The target is an anti-sigma factor antagonist from Alphaproteobacteria.

Target sequence: MNHNKRFSMKYAIDSTPEKIYITIEGRLTYTDYNTFNYITNAIGEYDNQQCVIDLAEVDFIDSAGLGMLLLARDKVSKNKGQIIIKSPQGQVNKMLELSKFDTIFLIER

Starting binder sequence: DDDADAEAELDRLRRELIRLLRRSDDPDIRPLIRVFIAFLREALRGGPDAYRHARDVVRVFMEILRELARRRRRRQ

In silico complex, binder last:
């Protein structure tokens, strides 16, 4: 079956019991929430797992995208893990700063 | 009918966020609240397909806001 993932968001997940590394590309907006659910479902597999969400290849985020990051944070926290946002660029970094997401996320730039 | 209930719940949550914004003078919390008021406004335009996702997002957001407010009020 041809899964068309080229329009707004692409992702890759590399998971071990200790660490789940999620790479996102493109845009993280309102139309991506169904695709993002696959990511949050993958996060809950292990307790005490470190979760990294790598935003280096994301060029746009809106308030719905920020909401998706909150859902990931909630899932990680319920499994007693730690979440890190990594390498936000350009507009994405500005959005995280303006919304004060540094107060609720560890952001590695 | 189920869609009307979900719409009313989201609008109630949006009004609650507006009330929290009025009470907060915390420069770190106010921008967070504003983002999610805007988020709810957009979700209410998006209709029923958006309502369940938006409700989950705001519930999580409200839990985070309450924790941040508790921590800040007691630490200087």
């Amino acid at each position: 079956m041809n899964h068309n993932k080229r329009f707004s968001m692409k992702y890759a997940i590399d998971s071990t019991p200790e660490k789940i590394y999620i790479t996102i590309e493109g845009r993280l907006t309102y139309t991506d929430y169904n695709t993002f659910n696959y990511i949050t479902n993958a996060i809950g597999e292990y307790d005490n797992q470190q979760c990294v969400i790598d935003l280096a290849e994301v060029d746009f985020i809106d308030s719905a995208g920020l909401g998706m990051l909150l859902l990931a944070r909630d899932k990680v926290s319920k499994n007693k893990g730690q979440i890190i946002i990594k390498s936000p660029q350009g507009q994405v970094n500005k959005m995280l700063e303006l919304s004060k997401f540094d107060t609720i996320f560890l952001i590695e730039r | 009918d189920d869609d009307a209930d979900a719409e009313a719940e989201l609008d109630r949550l949006r009004r609650e966020l507006i009330r929290l914004l009025r009470r907060s003078d915390d420069p770190d919390i106010r921008p967070l609240i504003r983002v999610f008021i805007a988020f709810l406004r957009e979700a209410l335009r998006g209709g029923p397909d958006a309502y369940r996702h938006a409700r989950d997002v705001v519930r999580v957001f409200m839990e985070i806001l309450r924790e941040l407010a508790r921590r800040r009020r007691r630490r200087q």

Nothing here is measured by experiment; all structures and binding effects are computational predictions.

## Mutant 1: A69I

With A69I on the binder, predicted affinity rises sharply over the starting design. Neither side chain at this helix 3 position keeps in contact with the target. Elsewhere, binder L32 and L68 settle against target T103 as binder D28 eases away. The effect looks indirect, perhaps through firmer packing within the binder. A69I is carried forward in the running best.

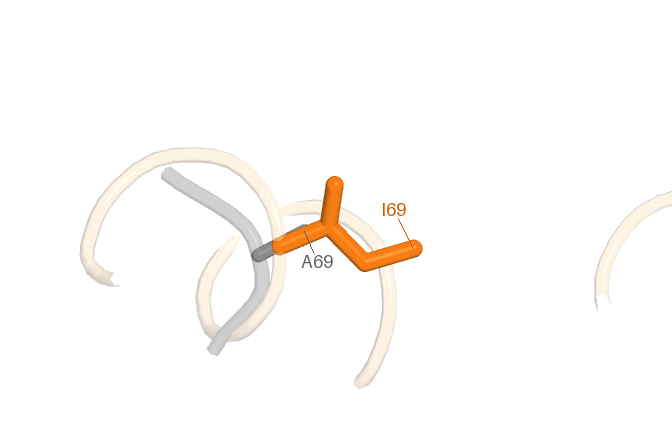
A69I, with no target residue near enough to draw; close-ups show the old side chain in gray, the new in orange and target residues in blue. Dashes in these pictures mark polar contacts in a single prediction; a bond that most other predictions lack is treated as absent in the text.

## Mutant 2: D28T

D28T is likely to be very detrimental to binding relative to the running best. This loop aspartate only grazes target K100 and T103, yet with threonine the complex cannot be modelled reliably. Such light contacts do not explain the result; the aspartate may help shape the loop.

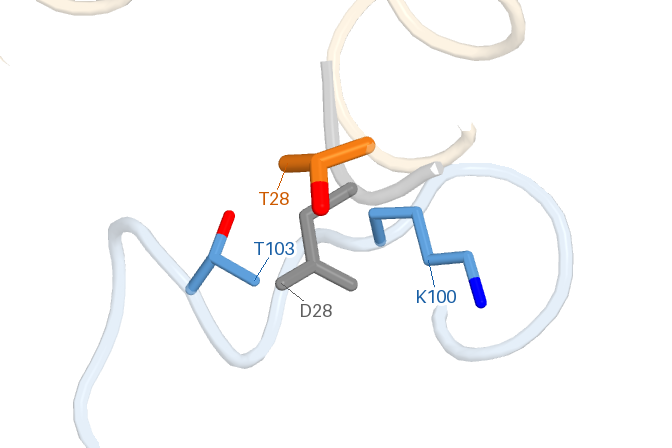
D28T with target K100 and T103.

## Mutant 3: P31L

Against the target, P31L makes for a much worse predicted binder. The proline, early in helix 2, rests on target S99 and K100. Leucine meets target F101 and I104 instead, and the binder docks differently. The compact, rigid ring may help fix how this helix sits.

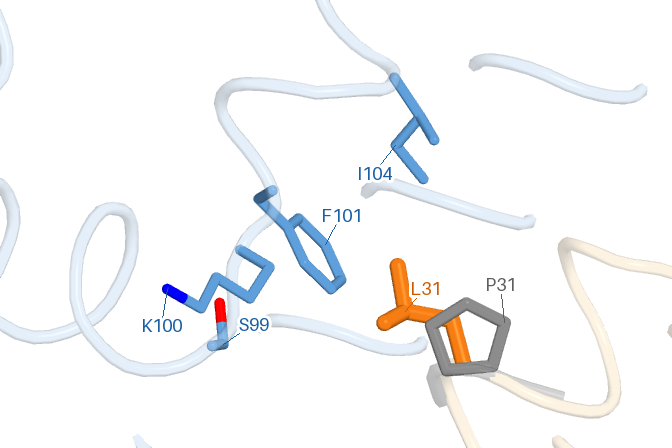
P31L with target S99, K100, F101 and I104, the old binder laid onto the new pose.

## Mutant 4: D28Q, F39I, R72V

Together, D28Q, F39I and R72V greatly weaken predicted binding, and no dependable complex emerges. In the running best, binder F39 in helix 2 lies against target S63 and A64, while D28 and helix 3's R72 only brush the region around target T103. The changes cannot be judged separately.

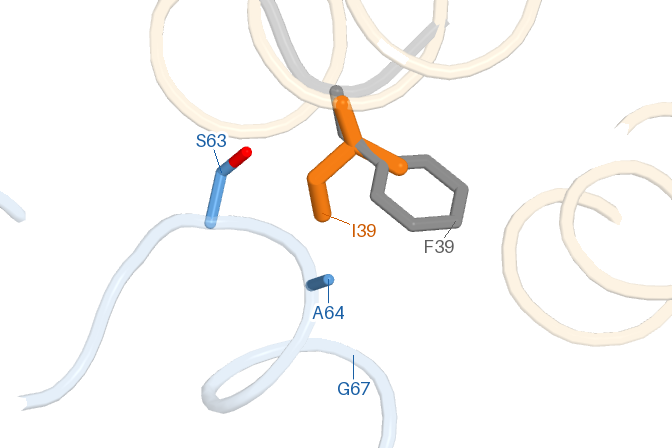
F39I with target S63, A64 and G67, the mutant laid onto the earlier design's pose.

## Mutant 5: F39V

With F39V, predicted affinity falls far below the running best, and the binder's placement becomes uncertain. Target S63 and A64 have small side chains, leaving a surface that a flat ring can cover. Valine, short and branched, probably cannot do the same.

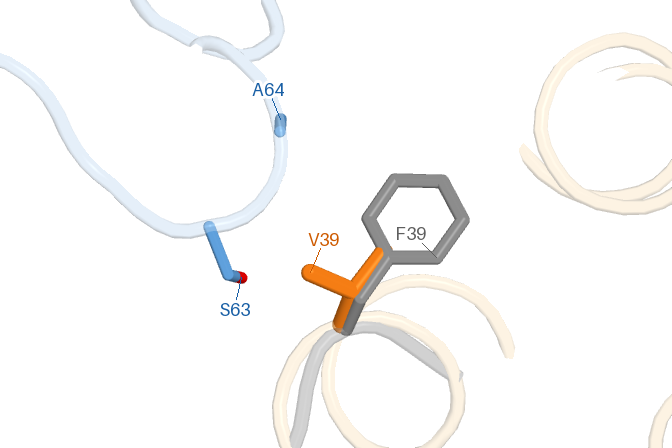
F39V with target S63 and A64, the mutant laid onto the earlier design's pose.

## Mutant 6: L32N, H53W, V60L

The combination of L32N, H53W and V60L is likely to be highly detrimental to binding. In helix 2, L32 nestles against target K100, F101, T103 and I104; asparagine gives this up while hydrogen bonding to the target's S99 backbone. In helix 3, W53 extends the histidine's contact with target Y33 to Y30, M68 and L71, and L60 adds target L71 to the valine's L70 and D74. Lost nonpolar packing at 32 may outweigh the additions, but no change is isolated.

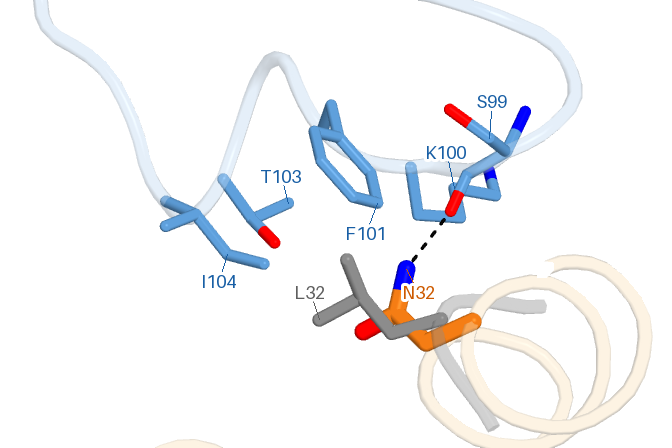
L32N with target S99, K100, F101, T103 and I104.

## Mutant 7: L68S

L68S makes for a much worse binder in the prediction. The helix 3 leucine leans on target T103, and serine has no lasting contact. Binder L32 also loses T103, and binder F36 loses target L66 and F101, suggesting that the leucine braces the surrounding hydrophobic cluster.

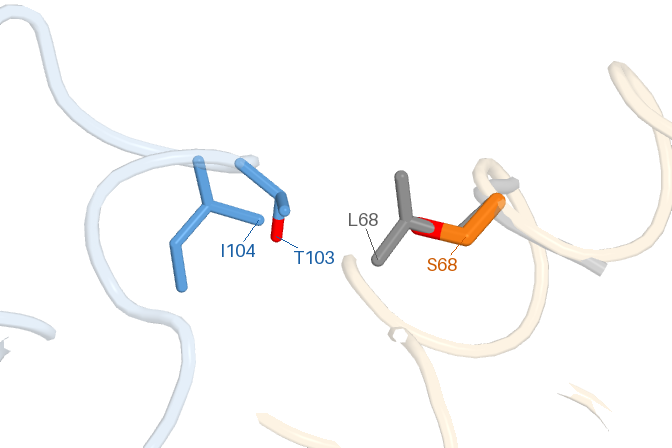
L68S with target T103 and I104.

## Mutant 8: E63R

E63R strengthens predicted binding to the target. The helix 3 glutamate sits near target D74, one negative charge beside another. Arginine turns this into a salt bridge, which plausibly outweighs its own proximity to the positive target K78. E63R joins A69I in the running best.

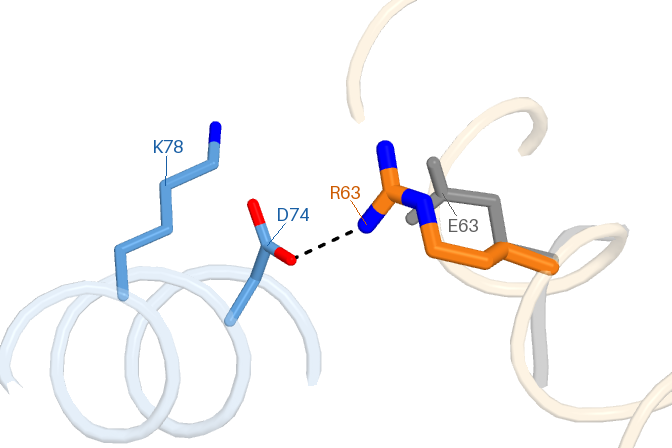
E63R with target D74 and K78.

## Mutant 9: F36W

With F36W, computed affinity drops steeply, and the binder finds no convincing position. The helix 2 phenylalanine fits among target L66, G67, L70 and F101, at the heart of the interface. Tryptophan's larger ring system is probably too much for that space.

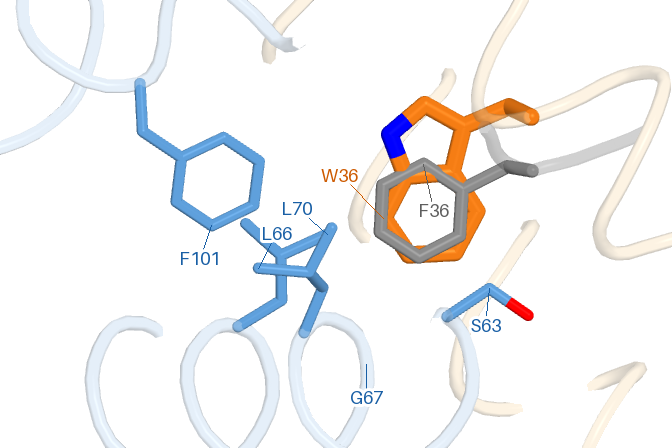
F36W with target S63, L66, G67, L70 and F101.

## Mutant 10: F39Y, A50V, R72E

F39Y, A50V and R72E are together likely to harm binding severely. Binder Y39 keeps target S63 and A64, and V50, early in helix 3, keeps target Y30 and Y33. E72 loses the arginine's faint touch on target T103. Binder D28 gains a salt bridge to target K100, but L32 and L68 leave T103, and L32 loses a backbone hydrogen bond to target S99. That shift may matter, though which change causes it is unclear.

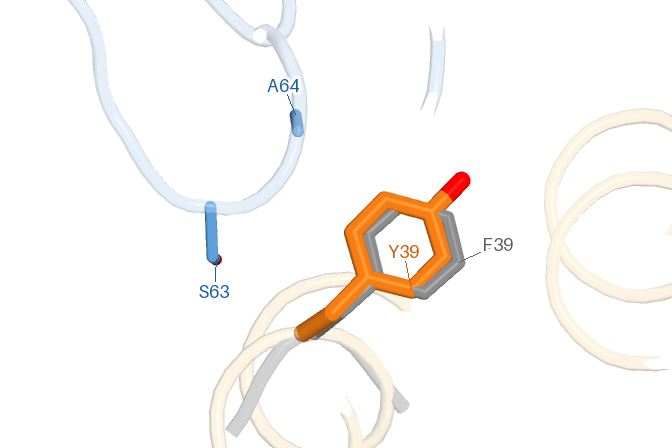
F39Y with target S63 and A64.

## Mutant 11: V57L

Against the target, V57L makes for a far worse predicted binder, with no trustworthy docking. The helix 3 valine meets target G67 and L71. Glycine lets the binder come very close, so the longer leucine may hold the helices apart.

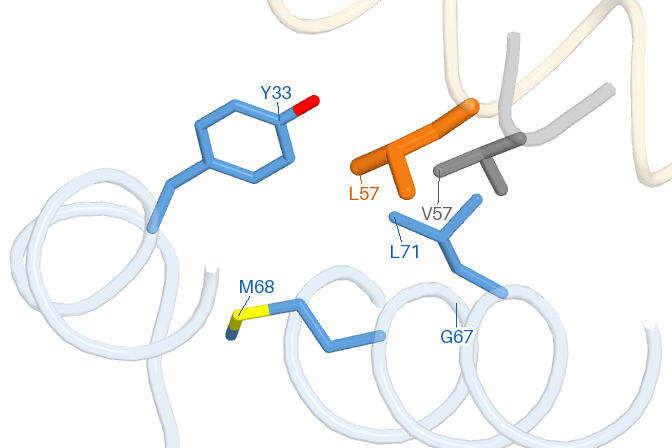
V57L with target Y33, G67, M68 and L71.

## Mutant 12: G46L

G46L leaves predicted binding about unchanged. At the end of helix 2, glycine hardly reaches target Y30, whereas leucine lies against it, and binder H53 now meets that ring too. The added contact at this edge brings no clear benefit, and the running best stands.

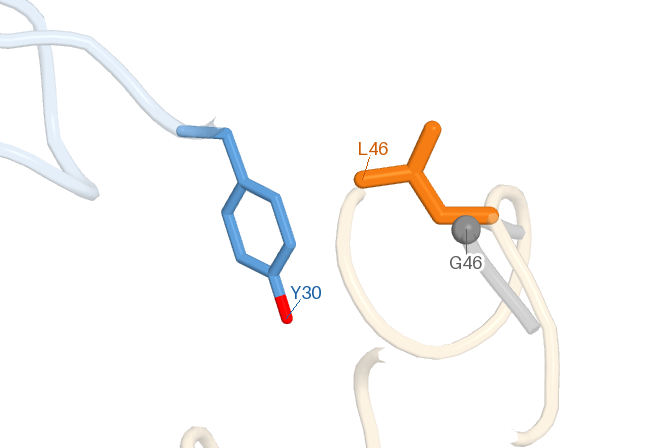
G46L with target Y30.

## Mutant 13: D28E, L32M, F39V

With D28E, L32M and F39V, predicted affinity is greatly reduced. Binder E28 skims target K100 and T103 much as the aspartate does. M32 retains target K100 and F101 but loses T103, I104 and the S99 backbone bond, while V39 keeps target S63 without A64. F39V alone is already very damaging in the predictions, so the other changes cannot be assessed.

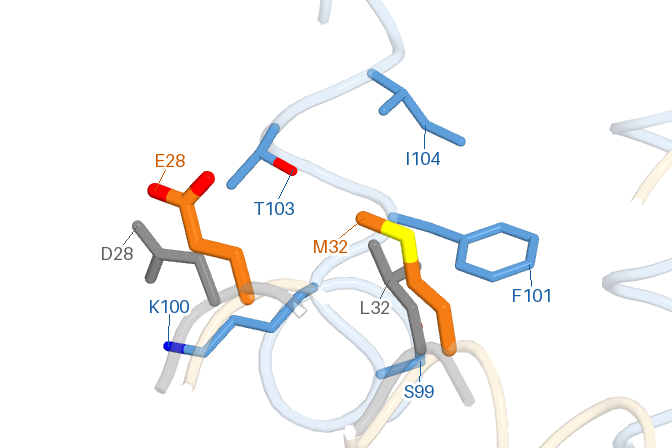
L32M and D28E with target S99, K100, F101, T103 and I104.

## Mutant 14: G46L, H53F, D56Q

G46L, H53F and D56Q are together likely to be beneficial for binding. Binder L46 again covers target Y30. Where H53 meets only target Y33, phenylalanine spans Y30, Y33, A64, M68 and L71, a largely nonpolar patch that suits its ring. Q56, in helix 3, adds a slight touch on target Y33 to the aspartate's on L71, and binder D49's backbone hydrogen bond moves from target Y33 to Y30.

G46L alone looks neutral, but the contributions of H53F and D56Q cannot be separated from each other or from the combination. All three enter the running best.

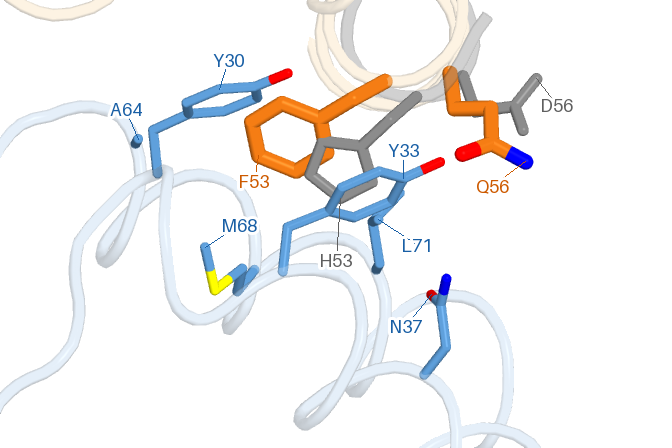
H53F and D56Q with target Y30, Y33, N37, A64, M68 and L71.

## Mutant 15: A50V

A50V makes for an essentially unchanged predicted binder and is not kept. Alanine touches target Y30 and valine touches Y33, while binder D49's hydrogen bond returns to Y33 and binder E42 picks up Y30. The contacts seem merely to be traded, which also suggests A50V is not the main problem in mutant 10.

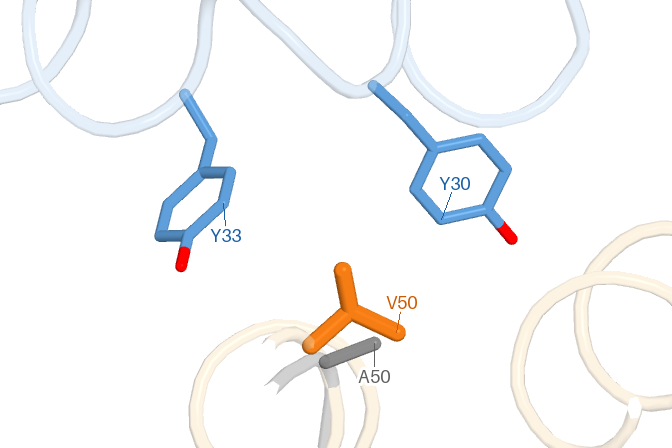
A50V with target Y30 and Y33.

## Mutant 16: L32E, V35L, I64Q

L32E, V35L and I64Q strongly weaken predicted binding, leaving the complex poorly defined. The original binder residues are all nonpolar: L32 beside target F101 and I104, V35 in helix 2 against target S99, and I64 in helix 3 against target R73 and I104. Charged or polar groups at 32 and 64 are probably costly to bury, though the blame cannot be divided.

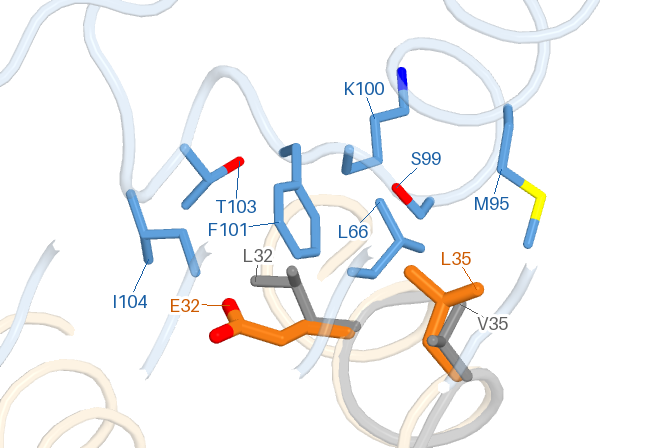
L32E and V35L with target L66, M95, S99, K100, F101, T103 and I104, the mutant laid onto the earlier design's pose.

## Mutant 17: E42R

With E42R, predicted affinity roughly matches the running best, which stays in place. The helix 2 glutamate has no persistent target contact, while arginine forms a salt bridge with target D62. This pair may be too exposed to water to add much, and unlike E63R it replaces no evident repulsion.

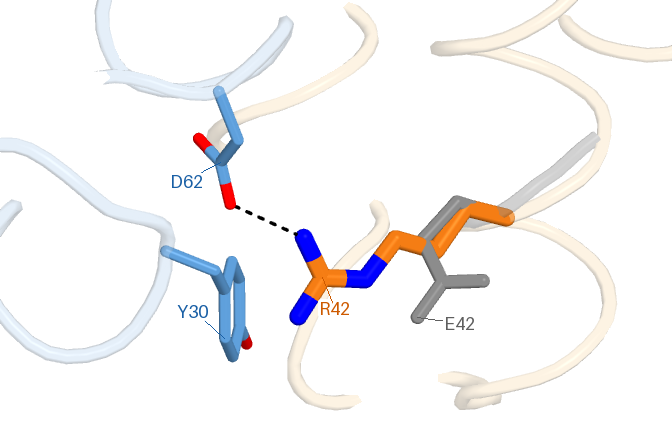
E42R with target Y30 and D62.

## Mutant 18: P27L, A50I, Q56V

P27L, A50I and Q56V are likely to be neutral for binding as a set, and are not kept. Loop position 27 only grazes target K100 with either side chain. Binder I50 adds target Y33 to the alanine's Y30, but F53 loses Y30, and V56 keeps only the light touch on target L71. These positions appear tolerant, though opposing effects could cancel.

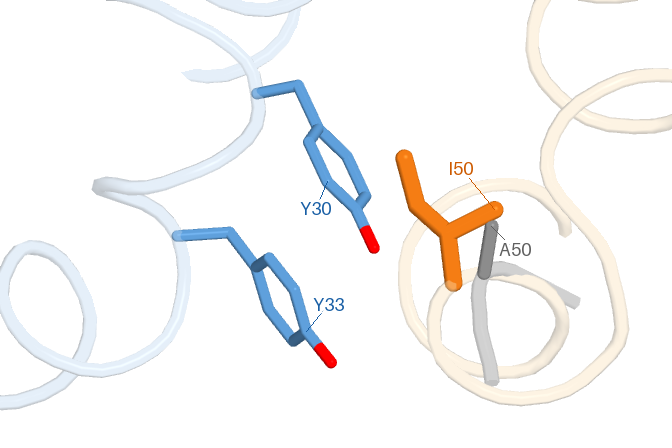
A50I with target Y30 and Y33.

## The best design

Mutant 14 is the best overall, carrying G46L, H53F, D56Q, E63R and A69I. It is predicted to bind far better than the starting design, with a confidently modelled interface.

Final binder sequence: DDDADAEAELDRLRRELIRLLRRSDDPDIRPLIRVFIAFLREALRLGPDAYRFARQVVRVFMRILRELIRRRRRRQ

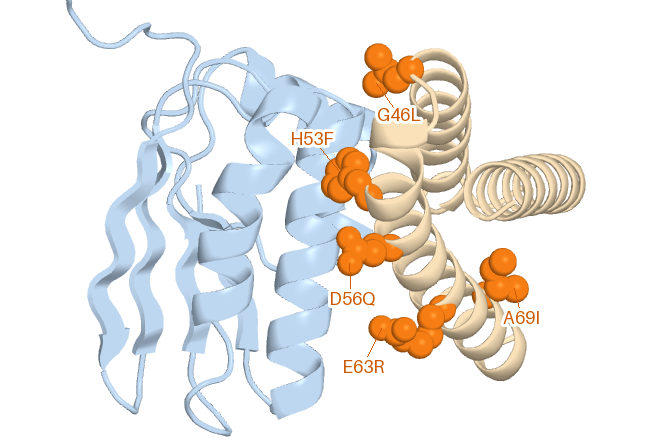
The whole final complex, with the target in pale blue, the binder in pale orange and side chains that differ from the start as orange spheres.

## What this target wants

The predictions favor a closely fitted nonpolar face on binder helices 2 and 3. At its center, they favor phenylalanine at 36 against target L66, G67, L70 and F101, phenylalanine at 39 over target S63 and A64, and compact valine at 57 opposite target G67 and L71. Binder V60 and F61 also cover target L70. Toward target S99 through I104, the preferred arrangement keeps binder D28, P31, L32, V35, I64 and L68, with isoleucine at 69 making no steady contact of its own.

The predictions also favor arginine at binder 63 facing target D74, and the combination of L46, F53 and Q56 around target Y30, Y33 and L71. Binder positions 42, 46 and 50, and possibly 27 and 56, allow some variation.

They disfavor enlarging binder 36 or 57, shrinking 39, replacing D28 with threonine or P31 with leucine, and placing a negative charge beside target D74. Serine at binder 68 fares badly, as do the combinations with polar residues at 32 or 64. Extra contacts at the rim bring little predicted gain, so preserving the central fit comes first.